The target was a bacterial DUF1653 domain-containing protein.

Target sequence: MREVKPNTTWRHFKGATAHVITVAKHSETGEELVIYECTNSENTNHKNGIYARPLDMFLSEVDHDKYPDVKQKYRFELQEIKSVVKK

Starting minibinder: RNYNLLRVTAGDREVEVPLGRSAAIKARSPESGVELTFIVRFEANEILVMIRDPDGQQVEISEVRRDGERVRVIAETADGTFSIDLEPLNQ

Modelled complex:
Amino acid sequence: MREVKPNTTWRHFKGATAHVITVAKHSETGEELVIYECTNSENTNHKNGIYARPLDMFLSEVDHDKYPDVKQKYRFELQEIKSVVKK
Amino acid sequence: RNYNLLRVTAGDREVEVPLGRSAAIKARSPESGVELTFIVRFEANEILVMIRDPDGQQVEISEVRRDGERVRVIAETADGTFSIDLEPLNQ
Repeated sequence: MREVKPNTTWRHFKGATAHVITVAKHSETGEELVIYECTNSENTNHKNGIYARPLDMFLSEVDHDKYPDVKQKYRFELQEIKSVVKK
Repeated sequence: RNYNLLRVTAGDREVEVPLGRSAAIKARSPESGVELTFIVRFEANEILVMIRDPDGQQVEISEVRRDGERVRVIAETADGTFSIDLEPLNQ
């Protein structure tokens, strides 16, 4: 099972970028929620912004019957992002 | 010095990225007119950049040029040269 770590960058299969801030617990149900900032989402119904998604939904696979041309296996896949300035 | 905002420019395009946030900006090659998307995250101790082509494939950074606090990130590809400029601001 893939681990979702804070301060990581993921690609949504429709092209948006998700920058994971943290994984939180829903205070009433105990459900784990991925808290992420969505960017580059211009061709979706989701505006850029901060979202919460259940962890199991964040880690789920693309339905390739519904999206046969999508090559990405998972709805979100971890991306490498490089530091260009370090202090 | 504690900068709270990052100005990111690509030709005539500009976005401002608050500390702890991310943004995307498209840079166009003057040679080809092709666009790449630069995704920029501004953190307290670093600035992070990822580049994607129109097909969503990751593009390697070719060079990072630094002039004081100002930084230019450059990708040289078969479709030409692409760059963005990064400028931390205290506002």

All structures and binding effects described here were predicted by computation, and none was measured.

With K26I and M50F, the binder's predicted association with the target deteriorated. Binder K26, on strand 3, had formed a salt bridge with target E42, whereas isoleucine found no lasting partner. On strand 5, F50 lay against target Q79 and I81 as methionine had, and binder E46 gained a hydrogen bond to target N7. The lost salt bridge was a plausible cause, though neither edit was tested alone.

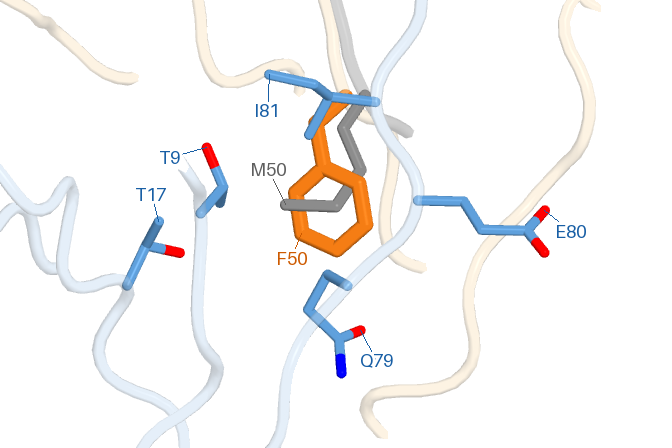
M50F is shown near target T9, T17, Q79, E80 and I81, with the old side chain gray, the new one orange and target residues blue. These views use one predicted model apiece and draw its polar contacts as dashes; a bond that most other predictions lack is treated as absent in the text.

The variant with R21L, A23S, A24T and L48F was predicted to be far less able to bind. In the parent sequence, strand 3 residues R21, A23 and A24 had respectively paired with target E37, grazed T39 and rested against N40, while binder L48 on strand 5 covered target I81, K82 and S83. The variant could not be placed reliably on the target, so no single edit could be blamed.

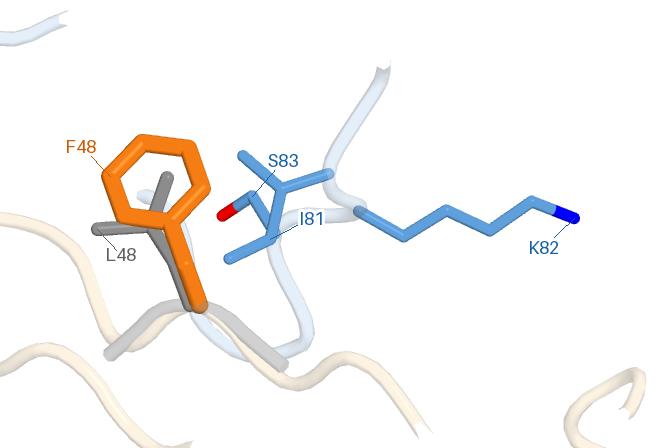
L48F is shown beside target I81, K82 and S83.

Combining I47A, M50A, R52F and V64I seemed to hurt modelled binding badly, again leaving no trustworthy complex. Binder I47 had packed against target V84 and V85, M50 against Q79 and I81, R52 against R11, and V64 against V84. Putting alanines at 47 and 50 removed much of strand 5's nonpolar surface, which may have contributed.

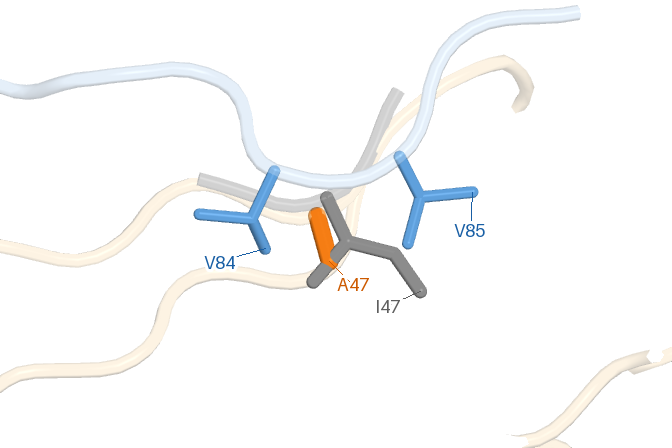
I47A is shown with target V84 and V85.

The R21E and R52K edits compromised predicted affinity. Binder position 21 went from a salt bridge with target E37 to a negative charge beside it, which was probably repulsive. Binder K52 stayed near the positive target R11, but exchanged arginine's packing there and its hydrogen bond to the G15 backbone for a hydrogen bond to T17. Either edit could have carried a cost.

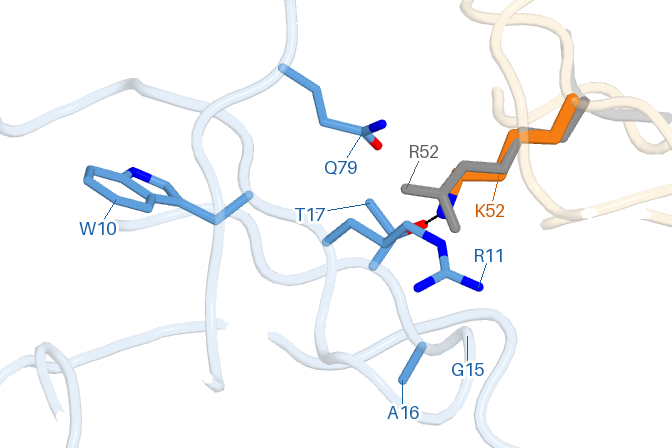
R52K is shown among target R11, G15, T17 and Q79.

With L48A, the modelled association weakened. Leucine had spanned target I81, K82 and S83, while alanine reached only I81. Binder E46 picked up some packing on target S83, but apparently too little to replace the larger hydrophobic side chain.

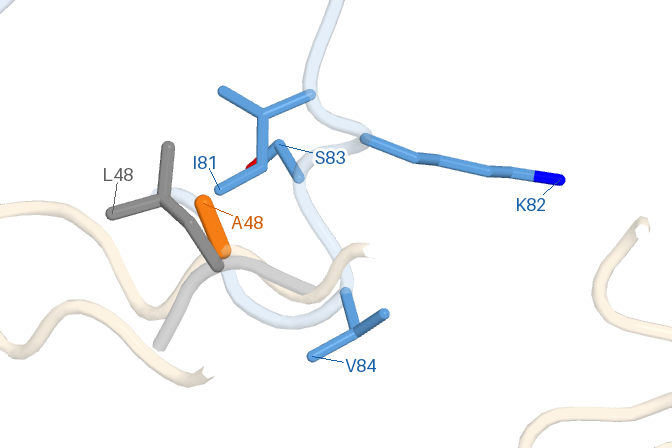
L48A is shown alongside target I81 through V84.

The I39V variant was predicted to bind better, and it became the parent sequence. This strand 4 position rested on target T17 both before and after the edit, and binder M50 gained a contact with target T9. Removing one carbon may have let the surfaces settle together while preserving a branched, nonpolar contact.

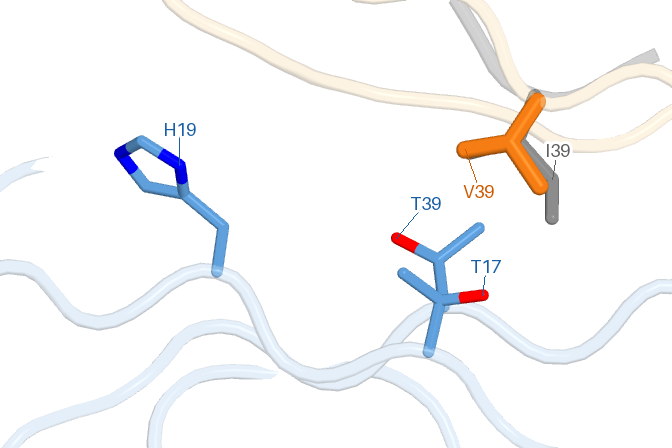
I39V is shown near target T17, H19 and T39.

L48T seemed to hurt computed binding. Threonine still touched target I81, K82 and S83, and binder E46 and I61 added packing on target S83 and K82 respectively, so the contacts alone did not explain the decline. Taken with L48A, it suggested that leucine's nonpolar bulk mattered here.

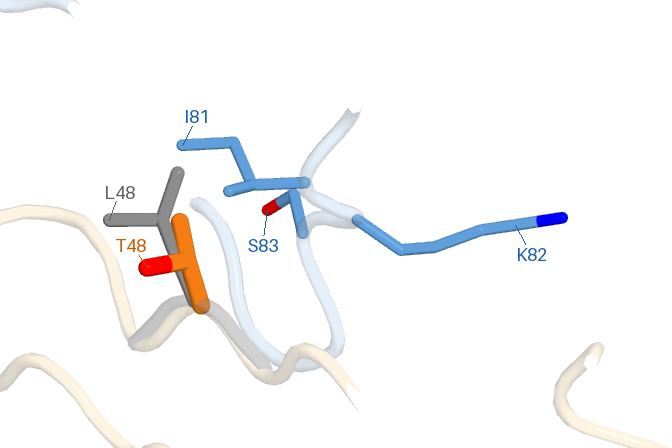
L48T is shown with target I81, K82 and S83.

The E46R and Q58K edits reduced expected affinity. On strand 5, binder E46 had hydrogen-bonded to target S83 and lain against K86, whereas arginine only packed on S83. Binder loop residue 58 traded a hydrogen bond to the target E80 backbone for a salt bridge with E80, but also came near K82. Added positive charge may have suited this lysine-rich stretch poorly.

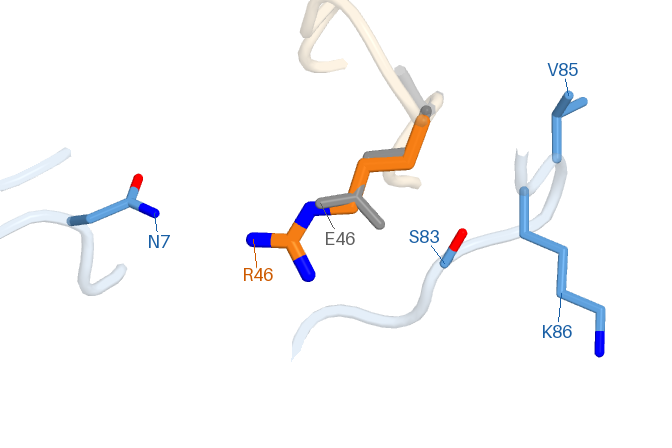
E46R is shown near target N7, S83, V85 and K86.

With R21M, A44S, V49L and V73M, the predicted association deteriorated. Binder M21 touched target E37 without the salt bridge, and loop position 44 still only brushed target K87. Binder L49 kept its backbone hydrogen bond to target K82, and both it and M73, on strand 7, stayed against target V84. The larger side chains may have crowded that valine, though neither was tested separately.

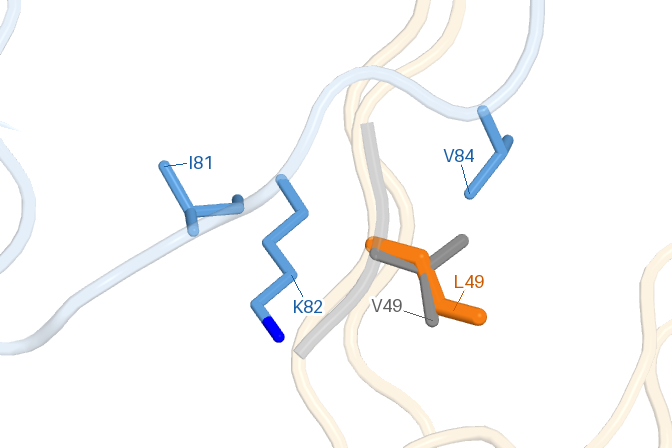
V49L is shown beside target I81, K82 and V84.

The V49T and R52E variant was predicted to bind about as well as the parent sequence, and was not kept. Threonine, similar in shape to valine, preserved the backbone bond to target K82 and the packing on V84. Binder E52 removed the like-charge pairing with target R11, but gave up packing there and hydrogen bonds to G15 and T17. Those effects may have cancelled.

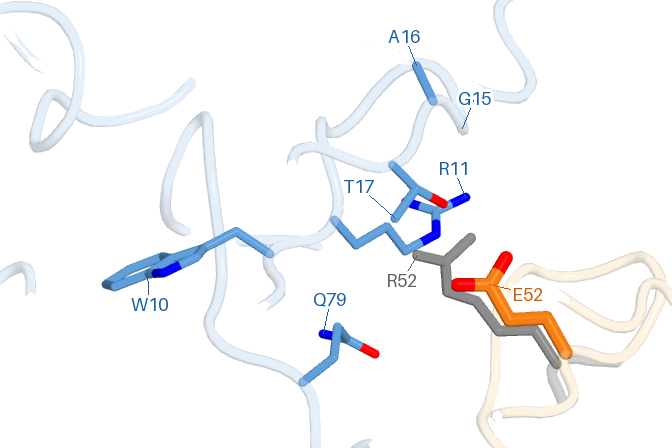
R52E is shown among target R11, G15, T17 and Q79.

R21M alone seemed not to matter for modelled binding, and the parent sequence kept arginine. Methionine hardly reached target E37, so the salt bridge looked dispensable. That pointed to the accompanying edits in the earlier R21M variant, and suggested that any harm from R21E came from repulsion.

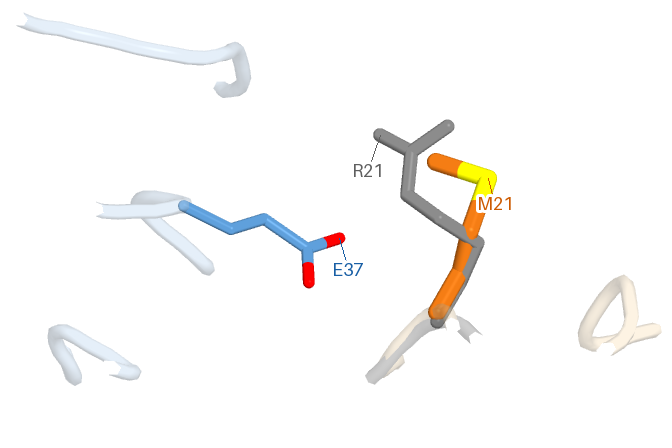
R21M is shown next to target E37.

The R1Q and I74L edits boosted predicted affinity, and both were carried forward. Neither the binder's N-terminal residue nor position 74 on strand 7 held a persistent target contact before or after. An effect on the binder's own fold was possible, but the interface offered no explanation.

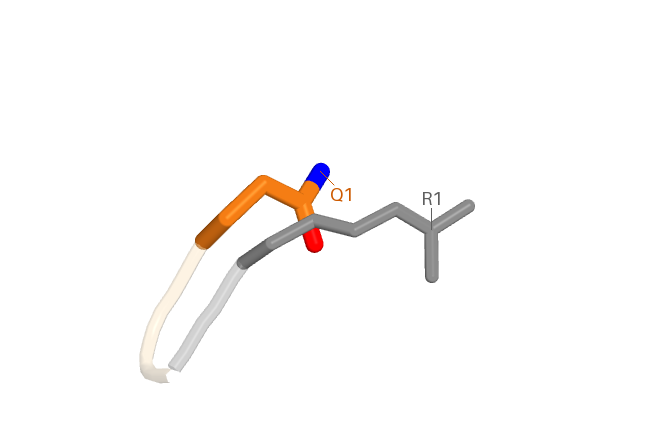
R1Q is shown with no target residue close enough to draw.

With A23F, the computed association worsened. Phenylalanine only grazed target T39, as alanine had. Meanwhile binder S22 lost its backbone hydrogen bond to target E37, and binder A24 and V39 lost their packing on target N40 and T17. The bulky ring probably displaced this part of strand 3.

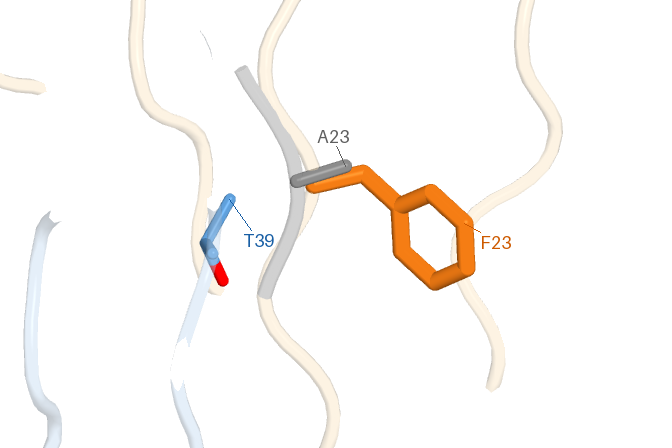
A23F is shown near target T39.

The A24R and V64A variant was predicted to be far less able to bind. Binder R24 kept the contact with target N40 and added packing and a salt bridge with E42, while A64 on strand 6 still touched target V84. However, binder S22 and V39 again lost their contacts with target E37 and T17. The new salt bridge apparently could not offset a shifted interface, thinner packing around V84, or both.

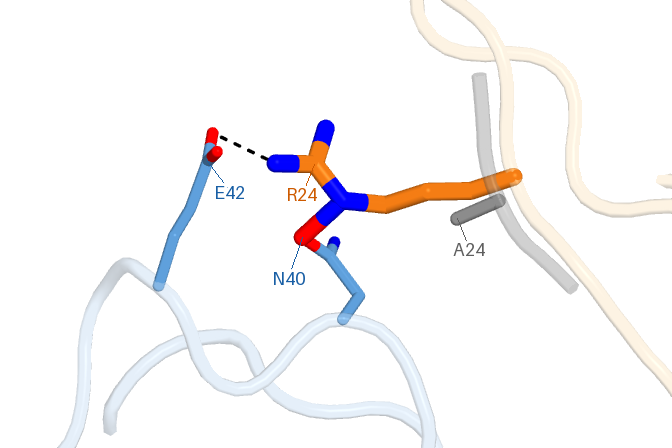
A24R is shown with target N40 and E42.

Together, S22E, I47V, R52H and D55F seemed to hurt modelled binding severely. Binder E22 replaced a backbone hydrogen bond to target E37 with hydrogen bonds to T17, T39 and N40, and binder V47 kept its pairing with target V84 and V85. Binder H52 stayed on target R11 and bonded to Q79 instead of G15, while loop residue 55 went from brushing target R11 to packing on K71. Despite these new contacts, binder R21, A24 and V39 all lost packing, so disruption of that patch was again a possible cause.

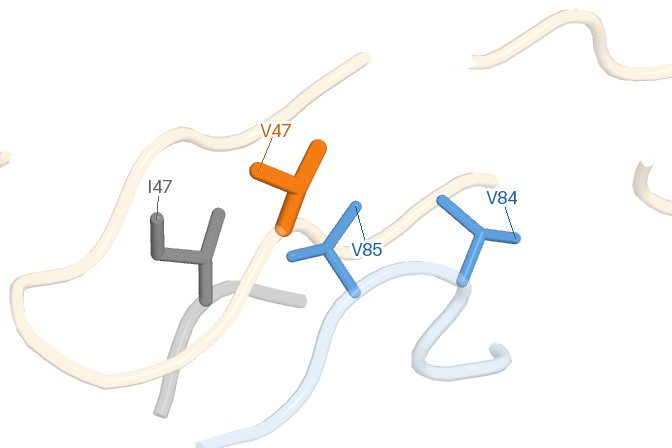
I47V is shown beside target V84 and V85.

The A10S and S22T edits left predicted affinity about the same and were not retained. Binder position 10, on strand 1, had no regular target partner in either form. At position 22, the backbone hydrogen bond moved from target E37 to T39, apparently an even exchange for a similarly small, polar residue.

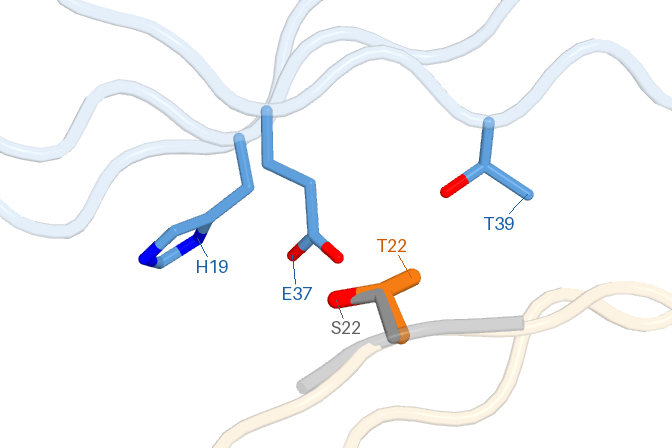
S22T is shown near target H19, E37 and T39.

With V64I alone, the modelled association deteriorated. Isoleucine met target V84 as valine had, but binder A24 lost its contact with target N40. The extra carbon may have been enough to shift the binder, if the fit around V84 was already snug.

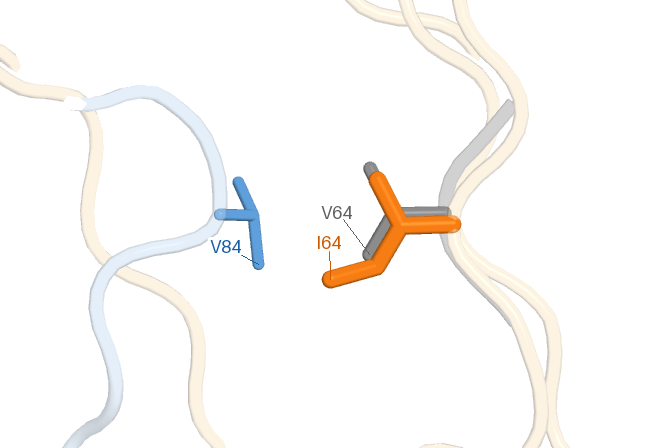
V64I is shown next to target V84.

The variant with E14S, S22T, E43D and R52T was predicted to bind better and became the parent sequence. Binder position 14 on strand 2 stayed out of steady contact, position 43 on strand 4 still skimmed target N7, and T22 again moved its backbone bond to target T39. Binder T52 gave up arginine's contacts with target R11 and G15, A24 shifted from target N40 to S41, and Q58 gained packing on target Q79. Removing the positive charge near R11 may have helped, but the R52E variant had done so without a net gain, so the credit belonged to the combination.

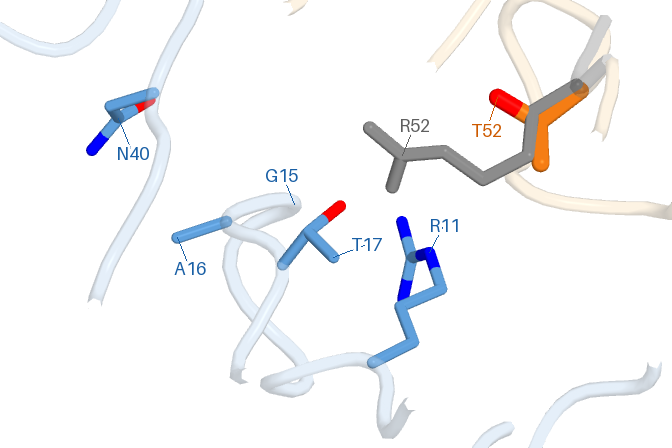
R52T is shown among target R11, G15, A16, T17 and N40.

Q1S with E46W seemed to do great harm to predicted binding. Binder position 1 lost only a glancing contact with target K87. Tryptophan stayed against target S83 but lost glutamate's hydrogen bond there and its packing on K86. Binder I47 also lost its backbone bond to target V85, and binder V71 and Q58 came away from target V85 and Q79. The large ring may have pried open the end of the strand pairing, although it was not tested alone.

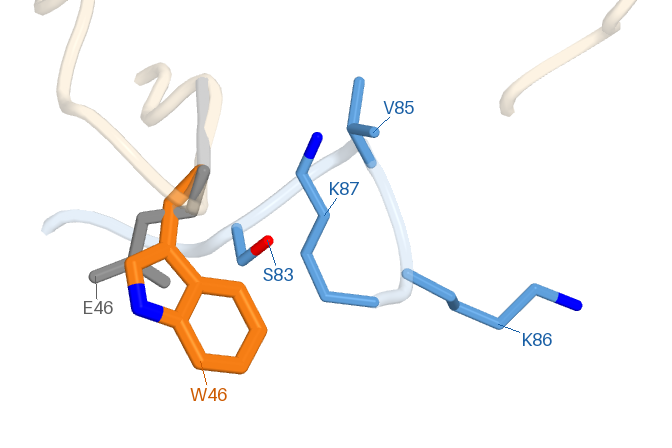
E46W is shown with target S83, V85, K86 and K87.

The best design overall carried R1Q, E14S, S22T, I39V, E43D, R52T and I74L. It was predicted to bind far better than the starting design, with a confidently modelled interface.

Final sequence: QNYNLLRVTAGDRSVEVPLGRTAAIKARSPESGVELTFVVRFDANEILVMITDPDGQQVEISEVRRDGERVRVLAETADGTFSIDLEPLNQ

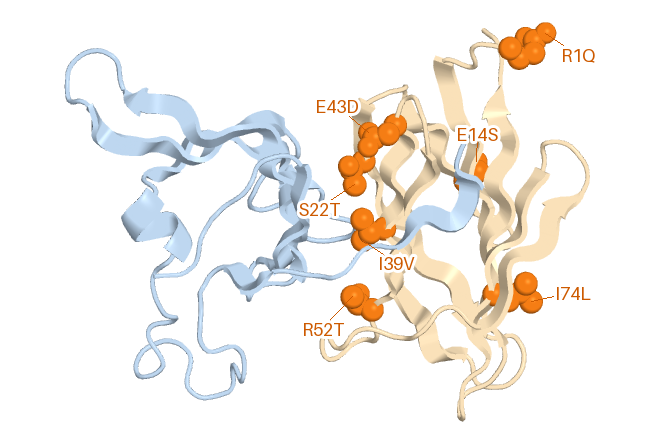
The whole final complex is shown with the target pale blue, the binder pale orange and side chains that differ from the start as orange spheres.

The predictions favored a binder that paired its backbone with the target's C-terminal stretch, through binder N45, I47 and V49 against target K87, V85, V84 and K82. Medium-sized hydrophobic side chains supported that pairing: binder I47, V49, V64 and V73 surrounded target V84, V71 met target V85, and L48 and M50 covered target I81 and its neighbors. Leucine beat alanine and threonine at 48, and valine beat isoleucine at 64. Glutamate at 46 supplied a hydrogen bond to target S83, and variants containing arginine or tryptophan there fared worse.

On the neighboring patch, the predictions favored small binder residues: serine or threonine at 22, alanine at 23 and 24, and valine at 39. Binder K26 and R41 formed salt bridges with target E42 and E37 in the best design, while position 21 tolerated methionine and position 52 needed no steady contact. The changes to avoid, with less certainty where edits came in groups, were bulk at binder 23 or 24, acidic residues at 21 or 22, added positive charge along the target's lysine-rich tail, and resized side chains around target V84.